Client: The target is a putative addiction module antidote protein from Brevundimonas.

Target sequence: MSGLGITIFDPAEALTDPECMAAYVDVVAEEAGDDAGEILGALGIAVRASGSATAVAMRAGLTLEELETALAKGAEPSFEAVLKIARGLGIRIRFAAKNDVRTGKGYG

Starting nanobody, numbered sequentially along the chain: QVQLVESGGGMVQPGGSLRLSCAASGFRFSFSVMHWVRRAPGKGPEWVSVIFPMGIGISYADSVEGRFTISRDNAKNTLYLQMNSLKPEDTALYYCAKEDNRVLSGEIDYWGQGTQVTVSS

The two are predicted to dock like this:
């Protein structure tokens, strides 16, 4: 942590609960509107919580530098890069209708 | 505007316990990585603990692990630090801190005024 000399969370402590990571990214995405940076920020937090950005990059088919560039503040990564990062985290992207009738939230 | 207000500090004897609170406003608390940082008299800041959003991670400095517990209540926008088995070396001003959630390196962008914890006989 640069401002206070705090070290980034130790990558040896892999926090590999993809359901929690997916839930977190989903909740952020629901509130992000048109702000892709919010979603990218959530992916970055999940990468840090995983304990190994190197391991995520390897599973994603990216170099560590490519992963870091894609998730840098203000970055505009390709959608393909986002799909690869999600795969590296053990999560996948699904699309849902905004008013999904299966949940009973329908018309209103 | 972001505000972080710590409370719950005080004077306690060695072996005692305190619970610190940090009331947060002006940002999406539930999405944020939050920290406790302390500053002992005449010393620089020392990181104490981090809690990631939505249960995806917690970590502690070696000096407090097993004695301190970080937690959060997203419904109340409040961060907590339960401090048990307190020692004189835990005497410090304790700060709540928020990360910038868009920076992969995890830089702190806001912190509060701090709450004083004093452990002495």

Consultant: Every structure and binding effect discussed here is a computational prediction, not a measurement.

Client: What does F31I do in the binder's CDR1?

Consultant: Phe31 lies against the target's Tyr24, Val27, Val28 and Glu31, with a backbone hydrogen bond to Tyr24. The design ranks about level with the start, which stays the incumbent. Isoleucine keeps only Val27 and Glu31, and the pose shifts. New contacts, such as binder Val33 on target Tyr24, may offset the losses.

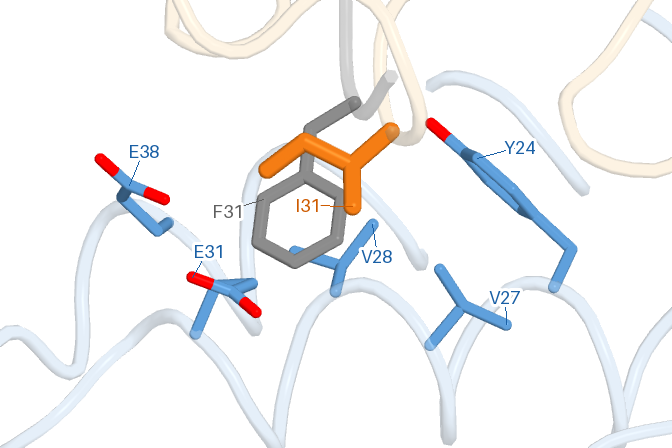
F31I, with the old side chain gray, the new one orange, and target Tyr24, Val27, Val28 and Glu31 blue. In every panel, a dashed line is a polar contact in that particular model; the description keeps to bonds found in a majority of the models.

Client: And P53F, in CDR2?

Consultant: Pro53 rests on the target's Tyr24 and Ile45. The calculation disfavors this mutation. No reliable pose emerges, so I can only infer that a large ring fits poorly where compact proline sits.

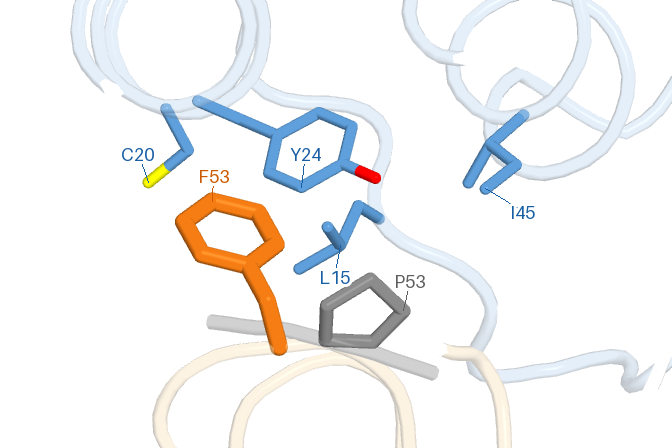
P53F beside target Tyr24 and Ile45.

Client: How does I56Y fare in the same loop?

Consultant: Ile56 touches Cys20 and Ala49 in the target's helices. With tyrosine, the design ranks lower. Its placement is too uncertain to read contacts from, but a bulky ring with a polar tip may not suit this nonpolar spot.

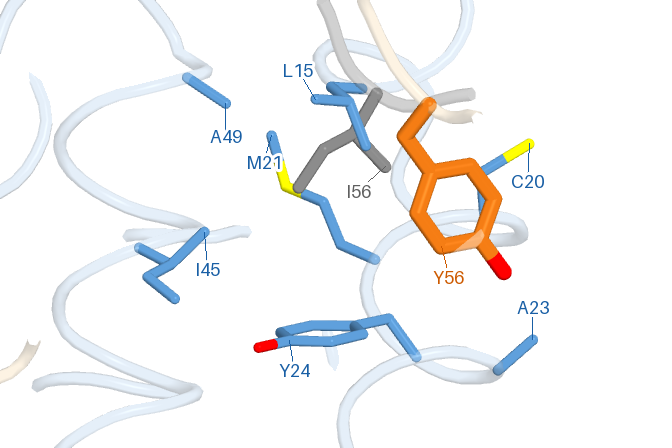
I56Y near target Cys20, Met21, Tyr24 and Ala49.

Client: What about E99Y in CDR3?

Consultant: Glu99 forms a salt bridge with target Arg48. By the model, the mutant is less likely to bind. There is no dependable structure for it, though losing the negative charge opposite Arg48 is a plausible cause.

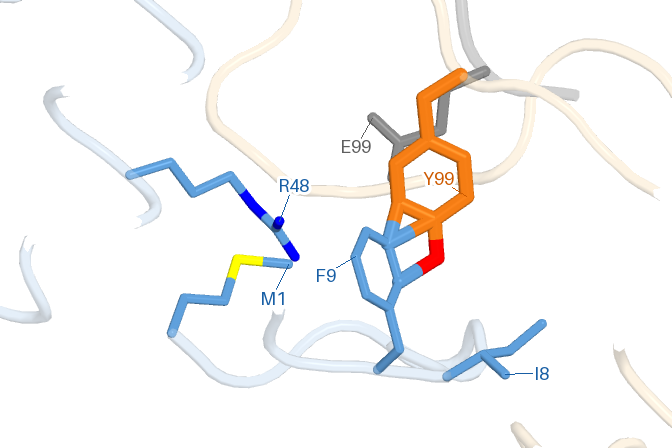
E99Y with target Ile8, Phe9 and Arg48.

Client: What happens with P53I?

Consultant: This again replaces the proline against target Tyr24 and Ile45. It ranks far lower than the incumbent, and the model cannot place it with confidence. Isoleucine and phenylalanine are both hydrophobic, so proline's small size or its restraint on the backbone probably matters here.

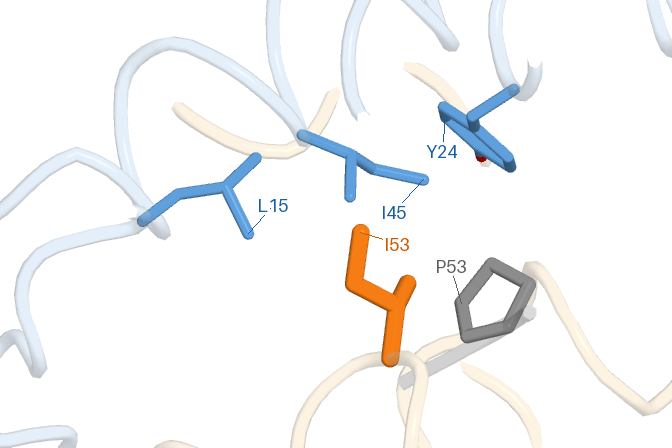
P53I beside target Leu15, Tyr24 and Ile45.

Client: And I56L?

Consultant: This moves a branch in the side chain that meets target Cys20 and Ala49. The design ranks higher and becomes the incumbent. Leu56 contacts the target's Thr16, Cys20, Met21 and Tyr24, and its backbone hydrogen-bonds to Thr16. Binder His35 also reaches target Ile8. Leucine's shape seems to follow this surface better than isoleucine's, without tyrosine's bulk.

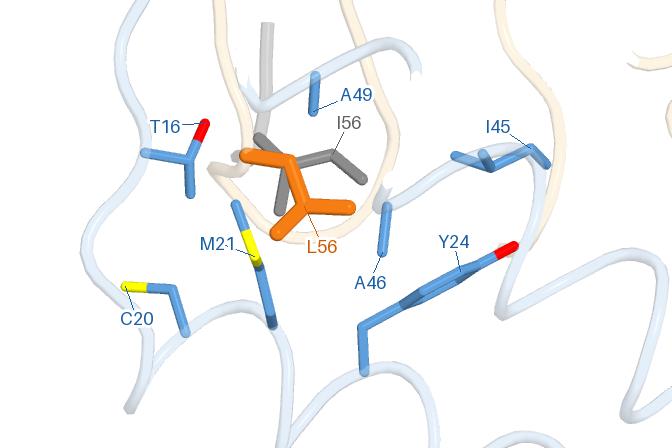
I56L among target Thr16, Cys20, Met21, Tyr24 and Ala49.

Client: With Leu56 carried forward, what does S59T do?

Consultant: Ser59, in CDR2, only grazes target Phe9, Pro11 and Glu13. The ranking hardly moves, so serine stays. Threonine finds no lasting contact, which suggests that this position contributes little.

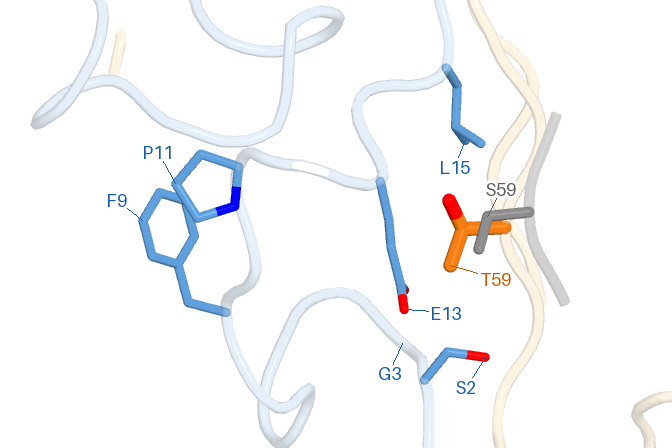
S59T near target Phe9, Pro11 and Glu13.

Client: How about R28T in CDR1?

Consultant: In the incumbent, Arg28 makes a salt bridge with target Glu31. The calculation favors the mutation, and it is kept. Thr28 has no stable partner on the target. Elsewhere, binder Val50 gains target Phe9 and binder Phe52 gains target Leu15, while Leu56 loses its hydrogen bond to target Thr16. The salt bridge appears dispensable, but the contacts don't clearly explain the gain.

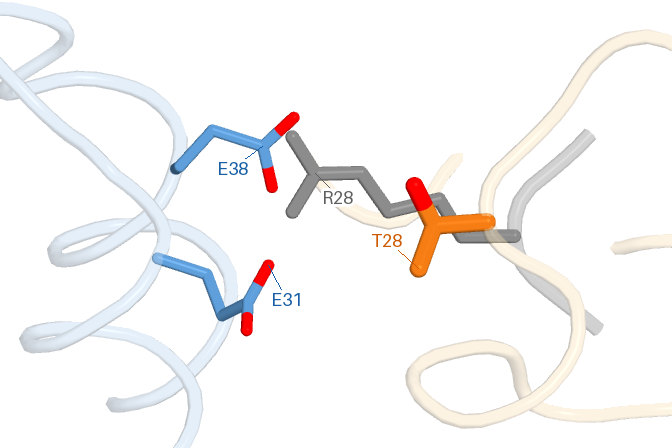
R28T with target Glu31 and Glu38.

Client: What does L104F do in CDR3?

Consultant: Leu104 sits against the target's Gly44, Val47, Arg48 and Glu68. This design is more likely to bind, by the model, and takes over as incumbent. Phe104 keeps those neighbors and adds target Leu71. Glycine leaves room on a helix surface, and the larger ring probably fills it more fully. CDR2 contacts also adjust, gaining target Ala23 and Ala49 and losing those with Phe9, Leu15 and Thr16.

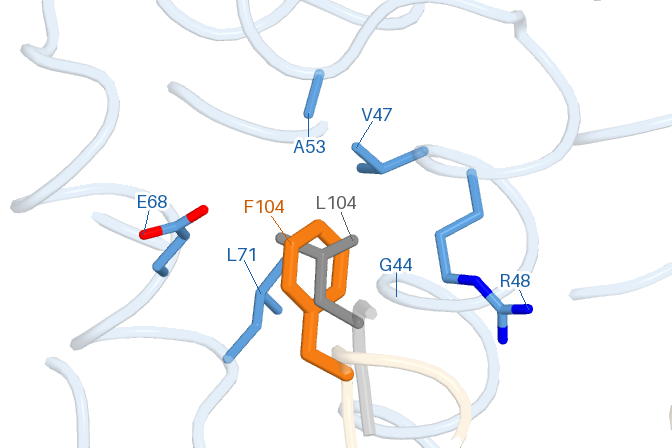
L104F among target Gly44, Val47, Arg48, Glu68 and Leu71.

Client: And N101L, nearby?

Consultant: Asn101 just brushes target Glu38, Gly41 and Ile45. Leucine is strongly disfavored. It makes no persistent contact, binder Arg102 loses its salt bridge and packing with target Glu38, and framework Trp47 leaves target Ile8. Asparagine may help position its neighbor despite touching so little itself.

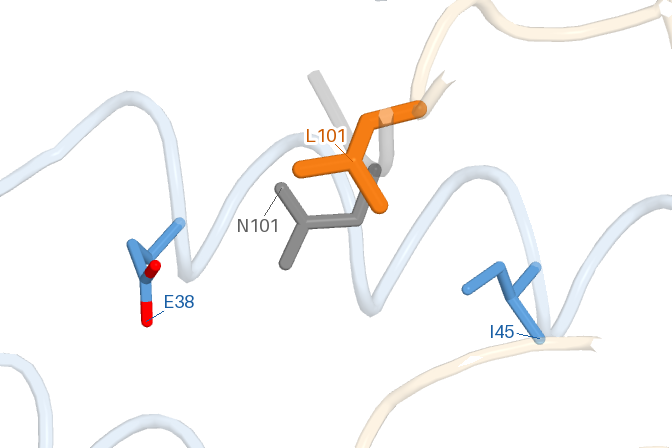
N101L near target Glu38 and Ile45.

Client: What about D100E?

Consultant: Asp100, in CDR3, pairs its charge with Lys73 in a target loop. The design ranks far lower. Glu100 holds no steady contact, and binder Arg102 stops resting on Lys73. The charge is unchanged, so the extra methylene likely spoils the geometry of the pair.

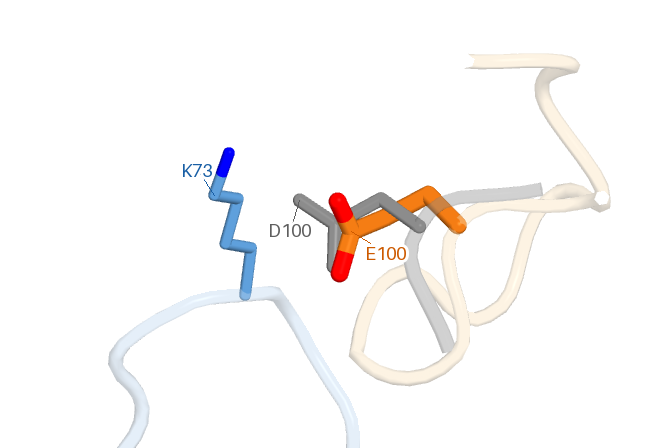
D100E with target Lys73.

Client: How does N101D compare with the incumbent?

Consultant: It puts a charge where Asn101 skims target Glu38, Gly41 and Ile45. The model finds it less likely to bind. Asp101 lightly touches target Gly41, Ala42 and Ile45, some CDR2 contacts rearrange, and binder Arg102 again loses its bridge to Glu38. Repulsion from Glu38 may contribute, but neutral leucine breaks that bridge too, suggesting a supporting role for asparagine itself.

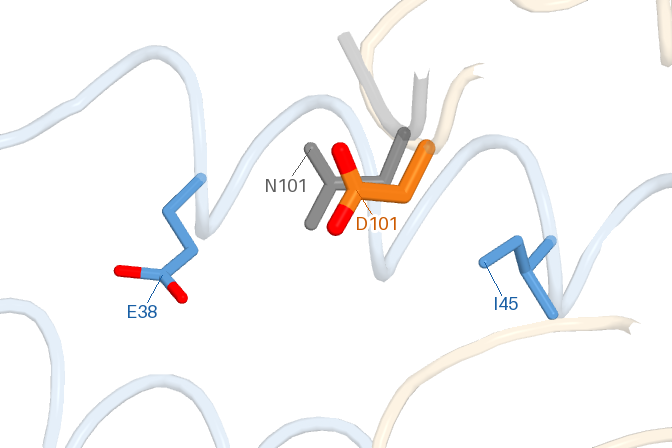
N101D near target Glu38 and Ile45.

Client: Back in CDR2, what does M54H do?

Consultant: Met54 lies along a target helix, on Ala23, Tyr24 and Val27. Histidine ranks lower. It retains Tyr24 and Val27 but misses Ala23, perhaps because a polar ring cannot follow the helix as flexible methionine does. Binder Ser59 gains a hydrogen bond to the backbone of target Asp10, while binder Arg102 loses packing against target Glu38.

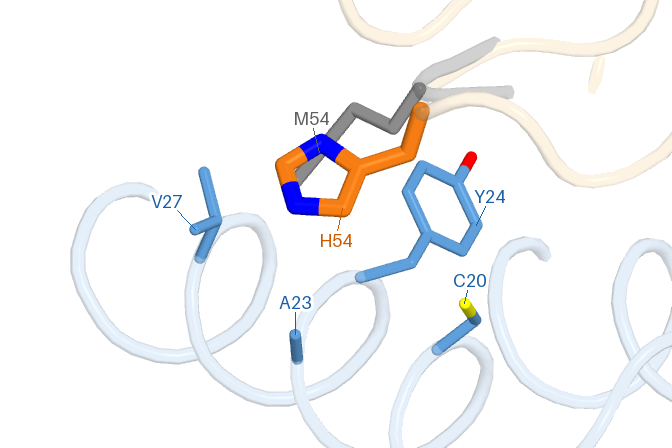
M54H beside target Ala23, Tyr24 and Val27.

Client: And S59G?

Consultant: Ser59 now has only glancing contact with target Asp10 and Pro11. The calculation has no real preference, and the incumbent stands. Gly59 grazes target Phe9, binder Leu56 regains its hydrogen bond to target Thr16, and binder Arg102 loses packing on target Glu38. As with threonine, the side chain at 59 seems to matter little.

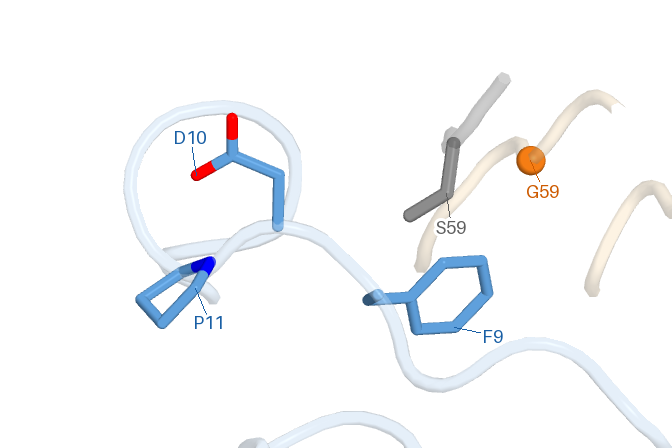
S59G near target Phe9, Asp10 and Pro11.

Client: What happens with D100Y?

Consultant: An aromatic ring replaces the aspartate bridged to target Lys73. By the model, this design is much less likely to bind. Tyr100 hydrogen-bonds to Lys73 and leans on it, but the salt bridge is gone, as is binder Arg102's contact with that lysine. Together with D100E, this points to a need for both short reach and negative charge.

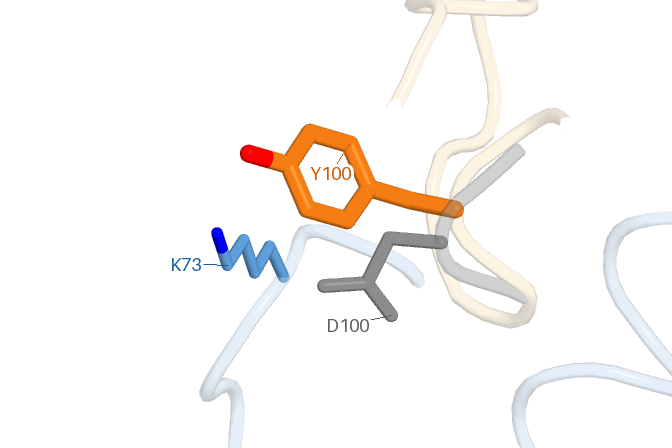
D100Y with target Lys73.

Client: How about M54I?

Consultant: This swaps the unbranched chain on target Ala23, Tyr24 and Val27 for a branched one. The calculation heavily disfavors it. Like histidine, Ile54 keeps Tyr24 and Val27 and loses Ala23, so methionine's reach seems to count beyond hydrophobicity alone. That small change in contacts doesn't explain the size of the drop.

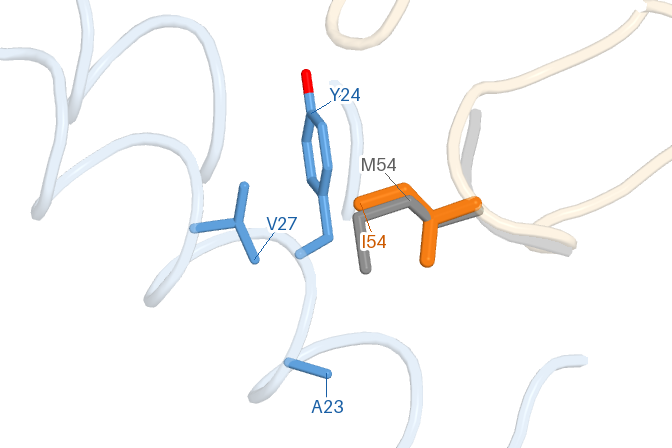
M54I beside target Ala23, Tyr24 and Val27.

Client: And F104R?

Consultant: Phe104 covers the target's Gly44, Val47, Arg48, Glu68 and Leu71. Arginine ranks far lower. It touches only Glu68, and binder Arg102 loses its salt bridge and packing with target Glu38. A positive charge probably suits neither the nonpolar patch that leucine and phenylalanine occupy nor the adjacent Arg48.

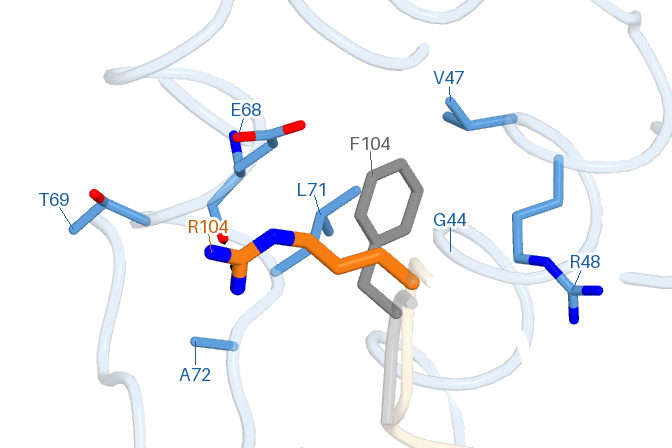
F104R among target Gly44, Val47, Arg48, Glu68 and Leu71.

Client: Which design is best overall?

Consultant: The one carrying R28T, I56L and L104F. It ranks far higher than the start, and its interface is predicted with moderate confidence.

Its sequence: QVQLVESGGGMVQPGGSLRLSCAASGFTFSFSVMHWVRRAPGKGPEWVSVIFPMGLGISYADSVEGRFTISRDNAKNTLYLQMNSLKPEDTALYYCAKEDNRVFSGEIDYWGQGTQVTVSS

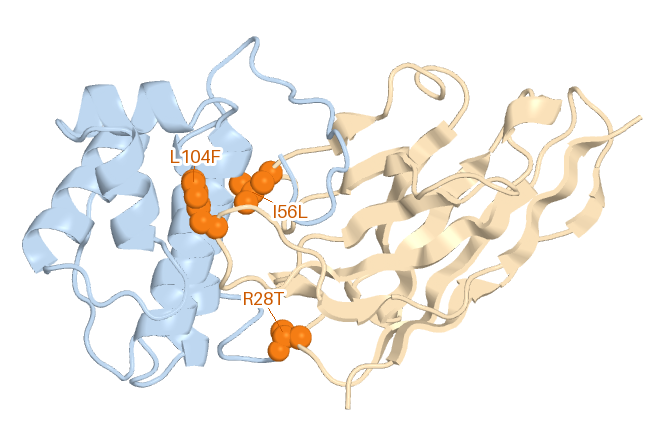
The final complex, with the target pale blue, the binder pale orange, and the side chains from R28T, I56L and L104F as orange spheres.

Client: So what does this target want from a binder?

Consultant: The predictions favor closely fitted nonpolar side chains on its helices. Around target Tyr24, that means compact proline at binder position 53, long, flexible methionine at 54 and leucine at 56. At binder position 104 they favor phenylalanine, spanning target Gly44 to Leu71.

They also favor keeping the CDR3 charge pairs: Glu99 with target Arg48, Asp100 with target Lys73, and Arg102 with target Asp35 and Glu38, apparently supported by the binder's Asn101. Elsewhere on the binder, threonine is preferred to arginine at 28, position 31 tolerates isoleucine, and 59 accepts threonine or glycine.

The calculations argue against phenylalanine or isoleucine at 53, histidine or isoleucine at 54, tyrosine at 56 and arginine at 104. They also disfavor trading either acid at 99 or 100 for tyrosine, lengthening Asp100 to glutamate, or replacing Asn101 with leucine or aspartate.